Q: This site on yeast single-strand telomeric DNA-binding protein GBP2 mixes acidic and basic side chains with exposed hydrophobic ones. How can an antibody Fv cover the greasy patches while satisfying the polar groups between them?

Target: GSHIDETAAKFTEGVNPGGDRNCFIYCSNLPFSTARSDLFDLFGPIGKINNAELKPQENGQPTGVAVVEYENLVDADFCIQKLNNYNYGGCSLQISYARRD

Starting Fv: VH: DVQLQESGPSLVKPSQTLSLTCSVTGDSISSRAMSWIRKFPGNRLEYMGYVIYRGIYEYNPSLKSRISITRDTSKNQYYLDLNSVTTEDTATYYCANLFRGYWGQGTLVTVSA VL: DIVLTQSPATLSVTPGNSVSLSCRASQSVGDNLHWYQQKSHESPRLLIKYGDDLMSGIPSRFSGSGSGTDFTLSINSVETEDFGMYFCQQWLFFQFTFGGGTKLEIK

Predicted structure:
Amino acid sequence: GSHIDETAAKFTEGVNPGGDRNCFIYCSNLPFSTARSDLFDLFGPIGKINNAELKPQENGQPTGVAVVEYENLVDADFCIQKLNNYNYGGCSLQISYARRD
Amino acid sequence: DVQLQESGPSLVKPSQTLSLTCSVTGDSISSRAMSWIRKFPGNRLEYMGYVIYRGIYEYNPSLKSRISITRDTSKNQYYLDLNSVTTEDTATYYCANLFRGYWGQGTLVTVSA
Amino acid sequence: DIVLTQSPATLSVTPGNSVSLSCRASQSVGDNLHWYQQKSHESPRLLIKYGDDLMSGIPSRFSGSGSGTDFTLSINSVETEDFGMYFCQQWLFFQFTFGGGTKLEIK
Repeated sequence: GSHIDETAAKFTEGVNPGGDRNCFIYCSNLPFSTARSDLFDLFGPIGKINNAELKPQENGQPTGVAVVEYENLVDADFCIQKLNNYNYGGCSLQISYARRD
Repeated sequence: DVQLQESGPSLVKPSQTLSLTCSVTGDSISSRAMSWIRKFPGNRLEYMGYVIYRGIYEYNPSLKSRISITRDTSKNQYYLDLNSVTTEDTATYYCANLFRGYWGQGTLVTVSA
Repeated sequence: DIVLTQSPATLSVTPGNSVSLSCRASQSVGDNLHWYQQKSHESPRLLIKYGDDLMSGIPSRFSGSGSGTDFTLSINSVETEDFGMYFCQQWLFFQFTFGGGTKLEIK
């Protein structure tokens, strides 16, 4: 991205897996070819997304990490229920509630 | 920017396989999620199946014994095969990205002896 | 399976009047209910996502409301170009179903 890369950095900075129940989802083990638009195709069928961003590259390497904010708490629950360990592009997704340190 | 176009035969005989192509042009990254939908006479819409990210396919359970969705990424095309058709499969067939609201123009397929 | 029931099947209206179209889901879909318009000889056009999110380029006379099982599409001051079929659609848990449609026609 461009301007959105700075917004993506702010949105994902300091966000870690294994949080208490909330509307933010931490997803790791995404295929490195995943684009931001793919997040909406994958996570949108669960519920309305307020924002979704890929964690920016580190040292030129994709992180395989995304943070997704659902509008409704129950949709974050559904996301984990449906998509945790889901085989996506040959990768088993790891999904939990996000926490911000 | 993204355009979808269905192509294939307009007439198929009962018991044969209906084969359709969805050609995608423009920004093809945004079309990784692709659905096949059909509209029957009488305006009923039915989801048939879709592909999300390379290698993940989901089919309508009512069709899963006779449907196959495949793709050729080098041609930027998706394919639908529906086996053992009957006259009840007569419909207008669409490819669509439902999440973004992009639809092809549709192609009418008539199944008739 | 989630069944979407649209009512009425046909709605006759004089241009300038306002209408409401109903979609009822057989079980809760949260806000995963979307509305399409399809005019004769055209492909479906997405009007509203997630119950109330108006798509870019859709006139503001269209609005959506509801959550759970009961959803409404409202058209304030119907214009002649609004006549056609309207479908609700849900995609919860990768199950995609459509309602039977409401035909909006000139009275």

A: Every structure and binding verdict here comes from computation, not experiment. Numbering is sequential along each chain, and residues without a chain label are the target's.

Q: What comes of heavy-chain isoleucine 52 to phenylalanine, with light-chain aspartate 31 to lysine and leucine 92 to serine?

A: Predicted affinity is about level, so the start remains the current lead. The new ring reaches Leu42, Tyr86 and Tyr88, where isoleucine only grazes Tyr86. The light-chain edits remove a like charge near Asp75 but sacrifice a hydrogen bond to Asn72 and packing on Ile46, so gains and losses may cancel.

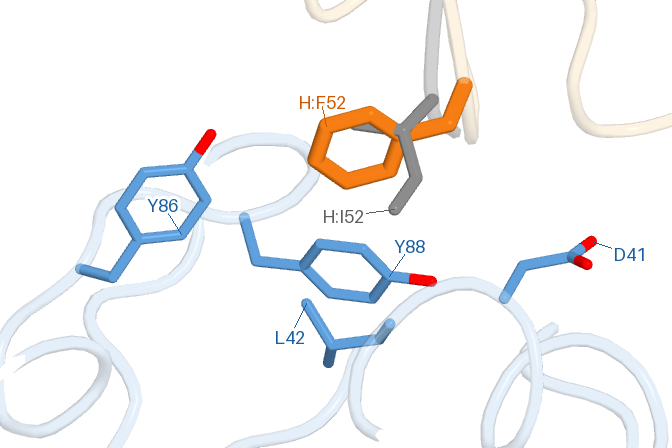
Heavy-chain isoleucine 52 (gray) to phenylalanine (orange), beside target Leu42, Tyr86 and Tyr88 (blue). In every panel, a dashed line is a polar contact in that particular model; the text goes by what most predictions agree on, which may be fewer bonds.

Q: And heavy-chain alanine 33 to lysine and isoleucine 56 to leucine, with light-chain aspartate 53 to phenylalanine?

A: This design comes out far behind in the prediction, with no reliable pose. The original residues touch Asp41, Tyr88 and Lys48, respectively, and phenylalanine cannot keep the salt bridge to Lys48.

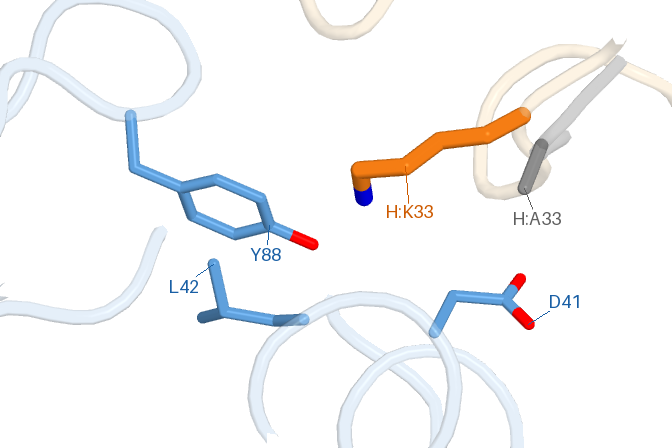
Heavy-chain alanine 33 to lysine, overlaid near target Asp41.

Q: What about heavy-chain isoleucine 52 and arginine 54 both to phenylalanine, with light-chain glutamine 95 to serine?

A: Predicted affinity decreases sharply, and the placement is uncertain. None of the replaced residues has a firm target contact, so contacts leave this unexplained.

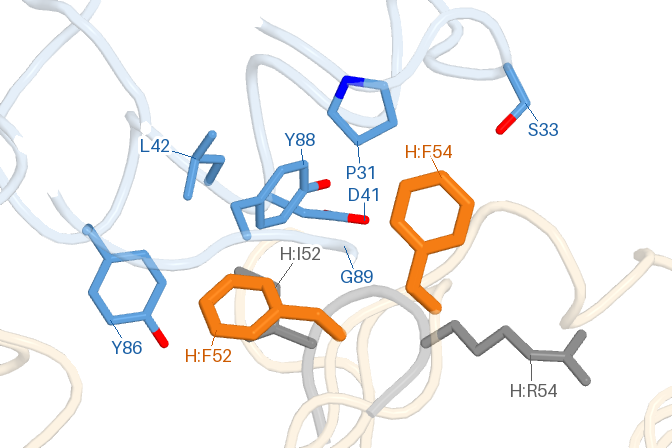
Heavy-chain isoleucine 52 and arginine 54 to phenylalanine, near target Pro31 and Tyr88.

Q: Heavy-chain isoleucine 52 to leucine, with isoleucine 56 and phenylalanine 99 both to tryptophan?

A: It falls far behind in the prediction, without a dependable pose. The bulky indoles may fit poorly where the originals meet Tyr88, Asp41 and Pro45.

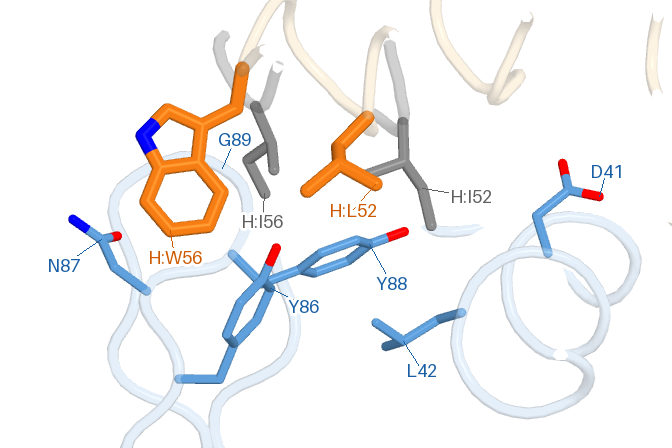
Heavy-chain isoleucine 52 to leucine and isoleucine 56 to tryptophan, overlaid near target Tyr88.

Q: How about heavy-chain isoleucine 52 to leucine and phenylalanine 99 to tyrosine, with light-chain tyrosine 50 to aspartate?

A: Predicted affinity decreases greatly, and the pose is unresolved. Light-chain Tyr50 hydrogen-bonds to the Gly44 backbone and lies against Gly47 and Lys48, a span aspartate probably cannot cover.

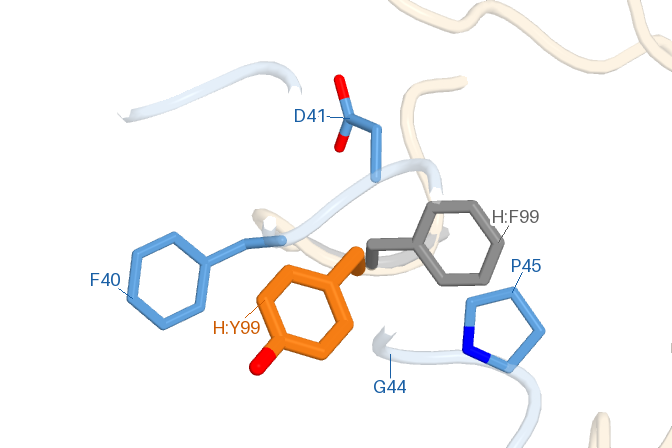
Heavy-chain phenylalanine 99 to tyrosine, near target Asp41 and Pro45.

Q: Heavy-chain alanine 33 to glycine and isoleucine 52 to methionine, with light-chain tryptophan 91 to valine?

A: The prediction puts it far behind, with no trustworthy placement. Shrinking the alanine and tryptophan plausibly costs their packing on Asp41 and Pro45.

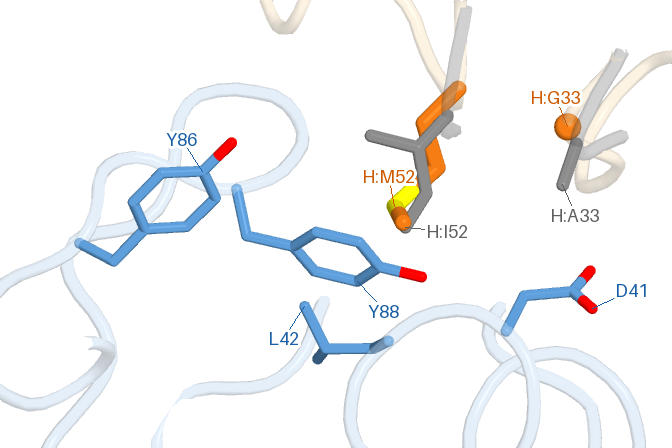
Heavy-chain alanine 33 to glycine and isoleucine 52 to methionine, overlaid near target Asp41 and Leu42.

Q: What of heavy-chain alanine 33 to tyrosine and isoleucine 52 to phenylalanine, with light-chain leucine 92 to methionine?

A: Predicted affinity decreases steeply. Tyrosine might crowd Asp41, and methionine might disturb the Ile46 contact, but no credible pose confirms either.

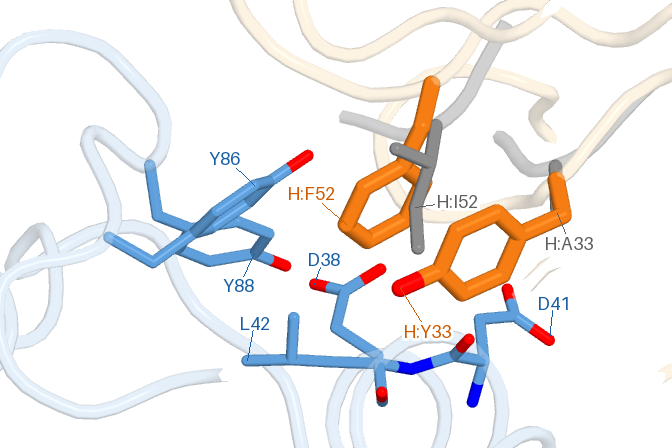
Heavy-chain alanine 33 to tyrosine and isoleucine 52 to phenylalanine, overlaid near target Asp41 and Tyr88.

Q: Heavy-chain isoleucine 56 to leucine and arginine 100 to valine, with light-chain aspartate 53 to tyrosine?

A: It comes out far behind in the prediction, its pose unsettled. The arginine only brushes Ser37, whereas the aspartate pairs with Lys48, making that lost charge a suspect.

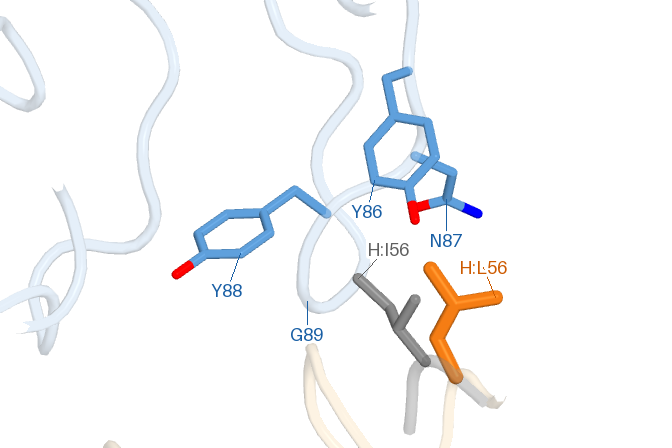
Heavy-chain isoleucine 56 to leucine, overlaid near target Tyr88.

Q: And heavy-chain isoleucine 29 to glutamine and tyrosine 53 to leucine, with light-chain tyrosine 50 to asparagine?

A: Predicted affinity decreases, and the new contacts are uncertain. Both tyrosines supply packing and a hydrogen bond, to Ser33 and the Gly44 backbone respectively, which smaller replacements may forfeit.

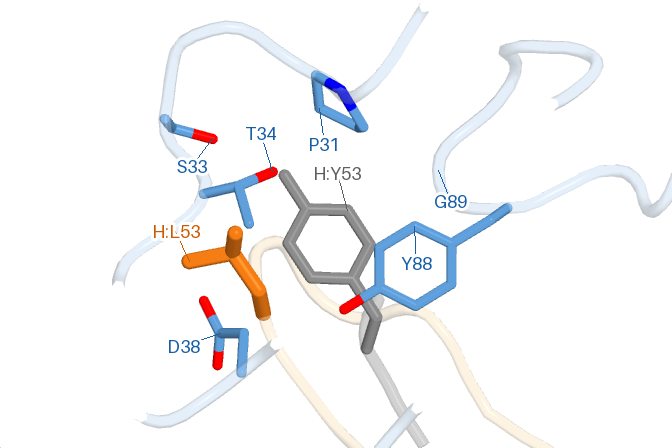
Heavy-chain tyrosine 53 to leucine, near target Pro31, Ser33 and Tyr88.

Q: Heavy-chain serine 30 to lysine and isoleucine 56 to phenylalanine, with light-chain aspartate 31 to serine?

A: This design comes out ahead in the prediction and becomes the current lead. Where isoleucine meets only Tyr88, phenylalanine also reaches Leu42, Leu83 and Tyr86. The new serine removes a negative charge beside Asp75, and the lysine makes no lasting contact. Wider hydrophobic burial and less repulsion may outweigh the lost hydrogen bonds to Asn72 and, from heavy-chain Tyr53, to Ser33.

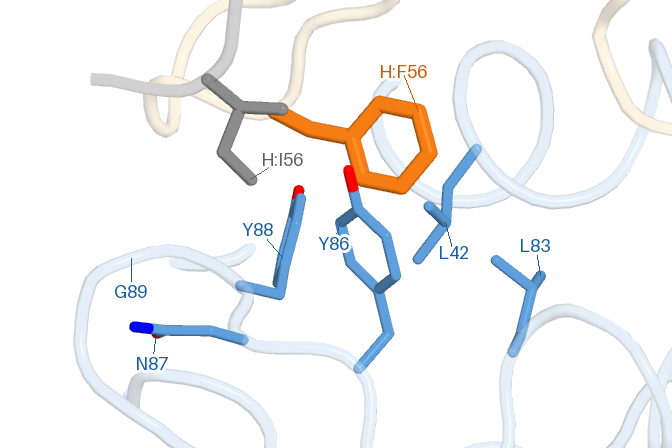
Heavy-chain isoleucine 56 to phenylalanine, near target Leu42, Leu83, Tyr86 and Tyr88.

Q: From there, heavy-chain isoleucine 52 to phenylalanine, tyrosine 53 to serine and arginine 54 to leucine?

A: Predicted affinity increases, making this the current lead. Phenylalanine adds Tyr86 to that position's contacts with Leu42 and Tyr88. Serine hydrogen-bonds to Asp38, which the tyrosine only skims. Leucine gives up arginine's hydrogen bonds to Ser33 and Gly89 but nestles against Pro31, Thr34, Asp38 and Tyr88. The loop may fit better as a whole, though no single edit can take the credit.

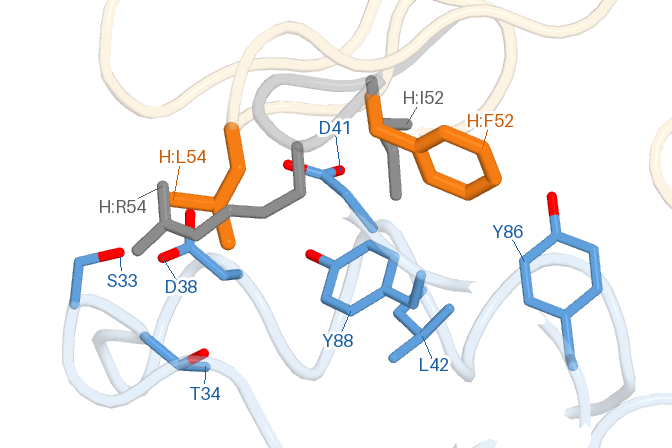
Heavy-chain isoleucine 52 to phenylalanine and arginine 54 to leucine, near target Asp38 and Tyr88.

Q: What about heavy-chain alanine 33 to glycine, with light-chain serine 28 to aspartate and phenylalanine 93 to histidine?

A: It lands far behind the current lead in the prediction. Glycine keeps the backbone hydrogen bond to Asp41 but loses the packing, and heavy-chain Tyr50 loses its bond there too. This loosening may matter, although the aspartate gains contact with Phe78 and the histidine still holds Lys82.

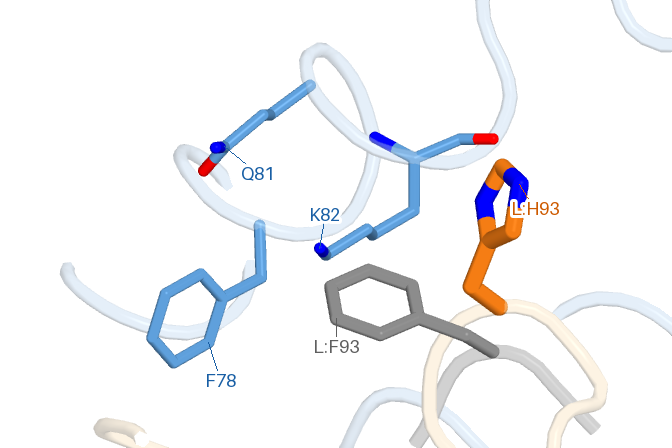
Light-chain phenylalanine 93 to histidine, near target Phe78 and Lys82.

Q: Heavy-chain phenylalanine 99 to methionine, with light-chain tryptophan 91 to serine and leucine 92 to threonine?

A: Predicted affinity is essentially unchanged, and the current lead stays. Serine retains contact with Pro45 and adds a hydrogen bond to its backbone, perhaps offsetting threonine's looser fit against Ile46 and Phe78. Methionine, like the ring it replaces, hardly reaches the target.

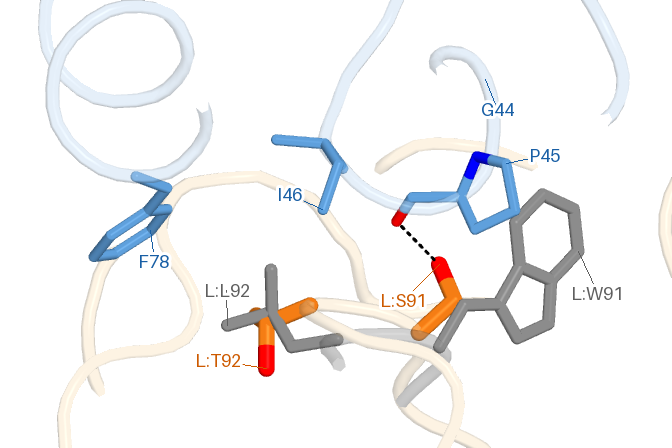
Light-chain tryptophan 91 to serine and leucine 92 to threonine, near target Pro45, Ile46 and Phe78.

Q: And heavy-chain phenylalanine 52 to tyrosine, leucine 54 to asparagine and phenylalanine 56 to leucine?

A: Predicted affinity decreases sharply. These positions keep only Tyr88, Asp38 and Gly89, respectively, letting go of Pro31, Thr34, Leu42 and Tyr86. More polar or smaller side chains seem to cover this patch poorly.

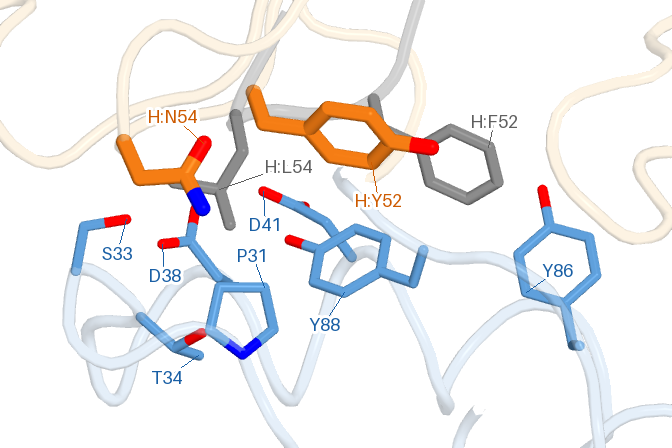
Heavy-chain phenylalanine 52 to tyrosine and leucine 54 to asparagine, near target Asp38 and Tyr88.

Q: Heavy-chain phenylalanine 56 to threonine and phenylalanine 99 to methionine, with light-chain serine 31 to lysine?

A: It comes out behind in the prediction. Threonine trades Tyr88 for Tyr86 and a bond to the Gly89 backbone, while methionine settles against Gly44 and Pro45. Lysine loses the hydrogen bonds to Asn72 and Asp75 that serine makes in the current lead, which may tip the balance.

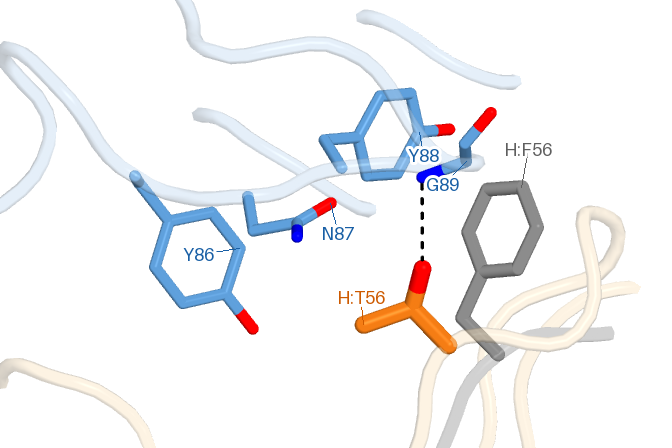
Heavy-chain phenylalanine 56 to threonine, near target Tyr86, Tyr88 and Gly89.

Q: What of heavy-chain phenylalanine 52 to tryptophan, with light-chain glycine 30 to serine and phenylalanine 94 to arginine?

A: Predicted affinity decreases greatly, despite serine's new bond to Asp75. Light-chain Phe94 sits among Leu42, Pro45, Lys82, Leu83 and Tyr86, whereas arginine keeps only Tyr86, suggesting that charge suits this largely nonpolar spot badly. The tryptophan also loses Tyr86.

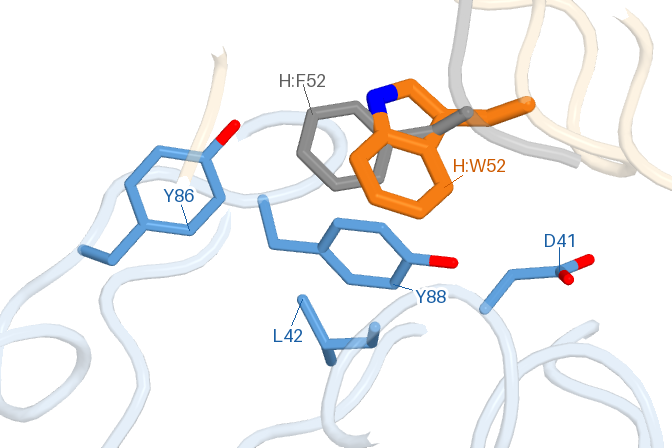
Heavy-chain phenylalanine 52 to tryptophan, near target Leu42, Tyr86 and Tyr88.

Q: Heavy-chain serine 31 to leucine, alanine 33 to histidine and phenylalanine 52 to serine?

A: The design falls far behind in the prediction, and its pose shifts. Leucine finds Tyr88, but histidine scarcely meets Asp41 and the new serine has no stable contact. Removing the ring probably costs an anchor on Leu42, Tyr86 and Tyr88.

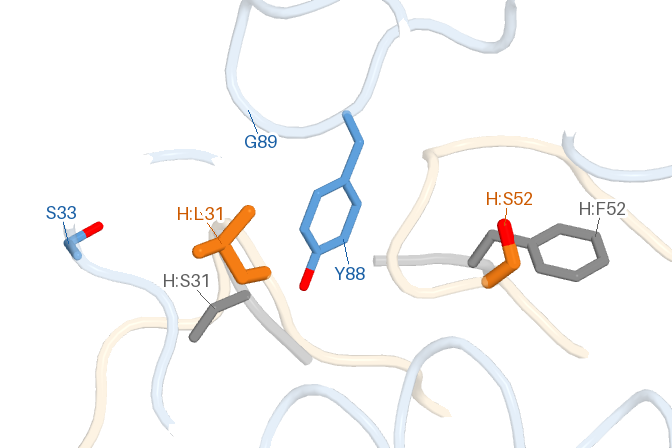
Heavy-chain serine 31 to leucine and phenylalanine 52 to serine, overlaid near target Ser33 and Tyr88.

Q: Which design is best overall?

A: The current lead, far ahead of the start in predicted affinity. It carries heavy-chain Lys30, Phe52, Ser53, Leu54 and Phe56, plus light-chain Ser31.

Final Fv: VH: DVQLQESGPSLVKPSQTLSLTCSVTGDSIKSRAMSWIRKFPGNRLEYMGYVFSLGFYEYNPSLKSRISITRDTSKNQYYLDLNSVTTEDTATYYCANLFRGYWGQGTLVTVSA VL: DIVLTQSPATLSVTPGNSVSLSCRASQSVGSNLHWYQQKSHESPRLLIKYGDDLMSGIPSRFSGSGSGTDFTLSINSVETEDFGMYFCQQWLFFQFTFGGGTKLEIK

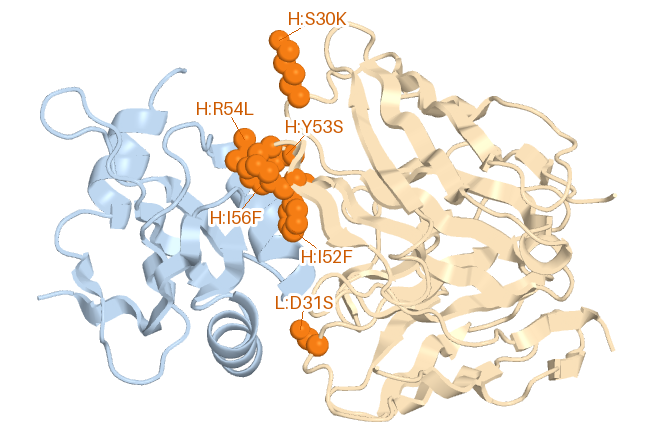
The final complex, with the target pale blue, the binder pale orange and changed side chains as orange spheres.

Q: What does this target want from a binder?

A: The predictions favor hydrophobic cover around Leu42, Tyr86 and Tyr88, supplied by heavy-chain Phe52, Leu54 and Phe56 and light-chain Phe94. Beside the target's acids they favor small, neutral residues: heavy-chain Ala33 at Asp41, heavy-chain Ser53 at Asp38 and light-chain Ser31 at Asp75. Salt bridges join heavy-chain Arg100 to Asp41 and light-chain Asp53 to Lys48, while light-chain Tyr50 bonds to the Gly44 backbone.

They disfavor designs that resize heavy-chain Ala33, replace light-chain Tyr50 or Asp53, or put arginine in place of light-chain Phe94. Because the edits come in groups, each preference is an inference, and even heavy-chain Phe52 appears in an improved design only alongside edits to its neighbors.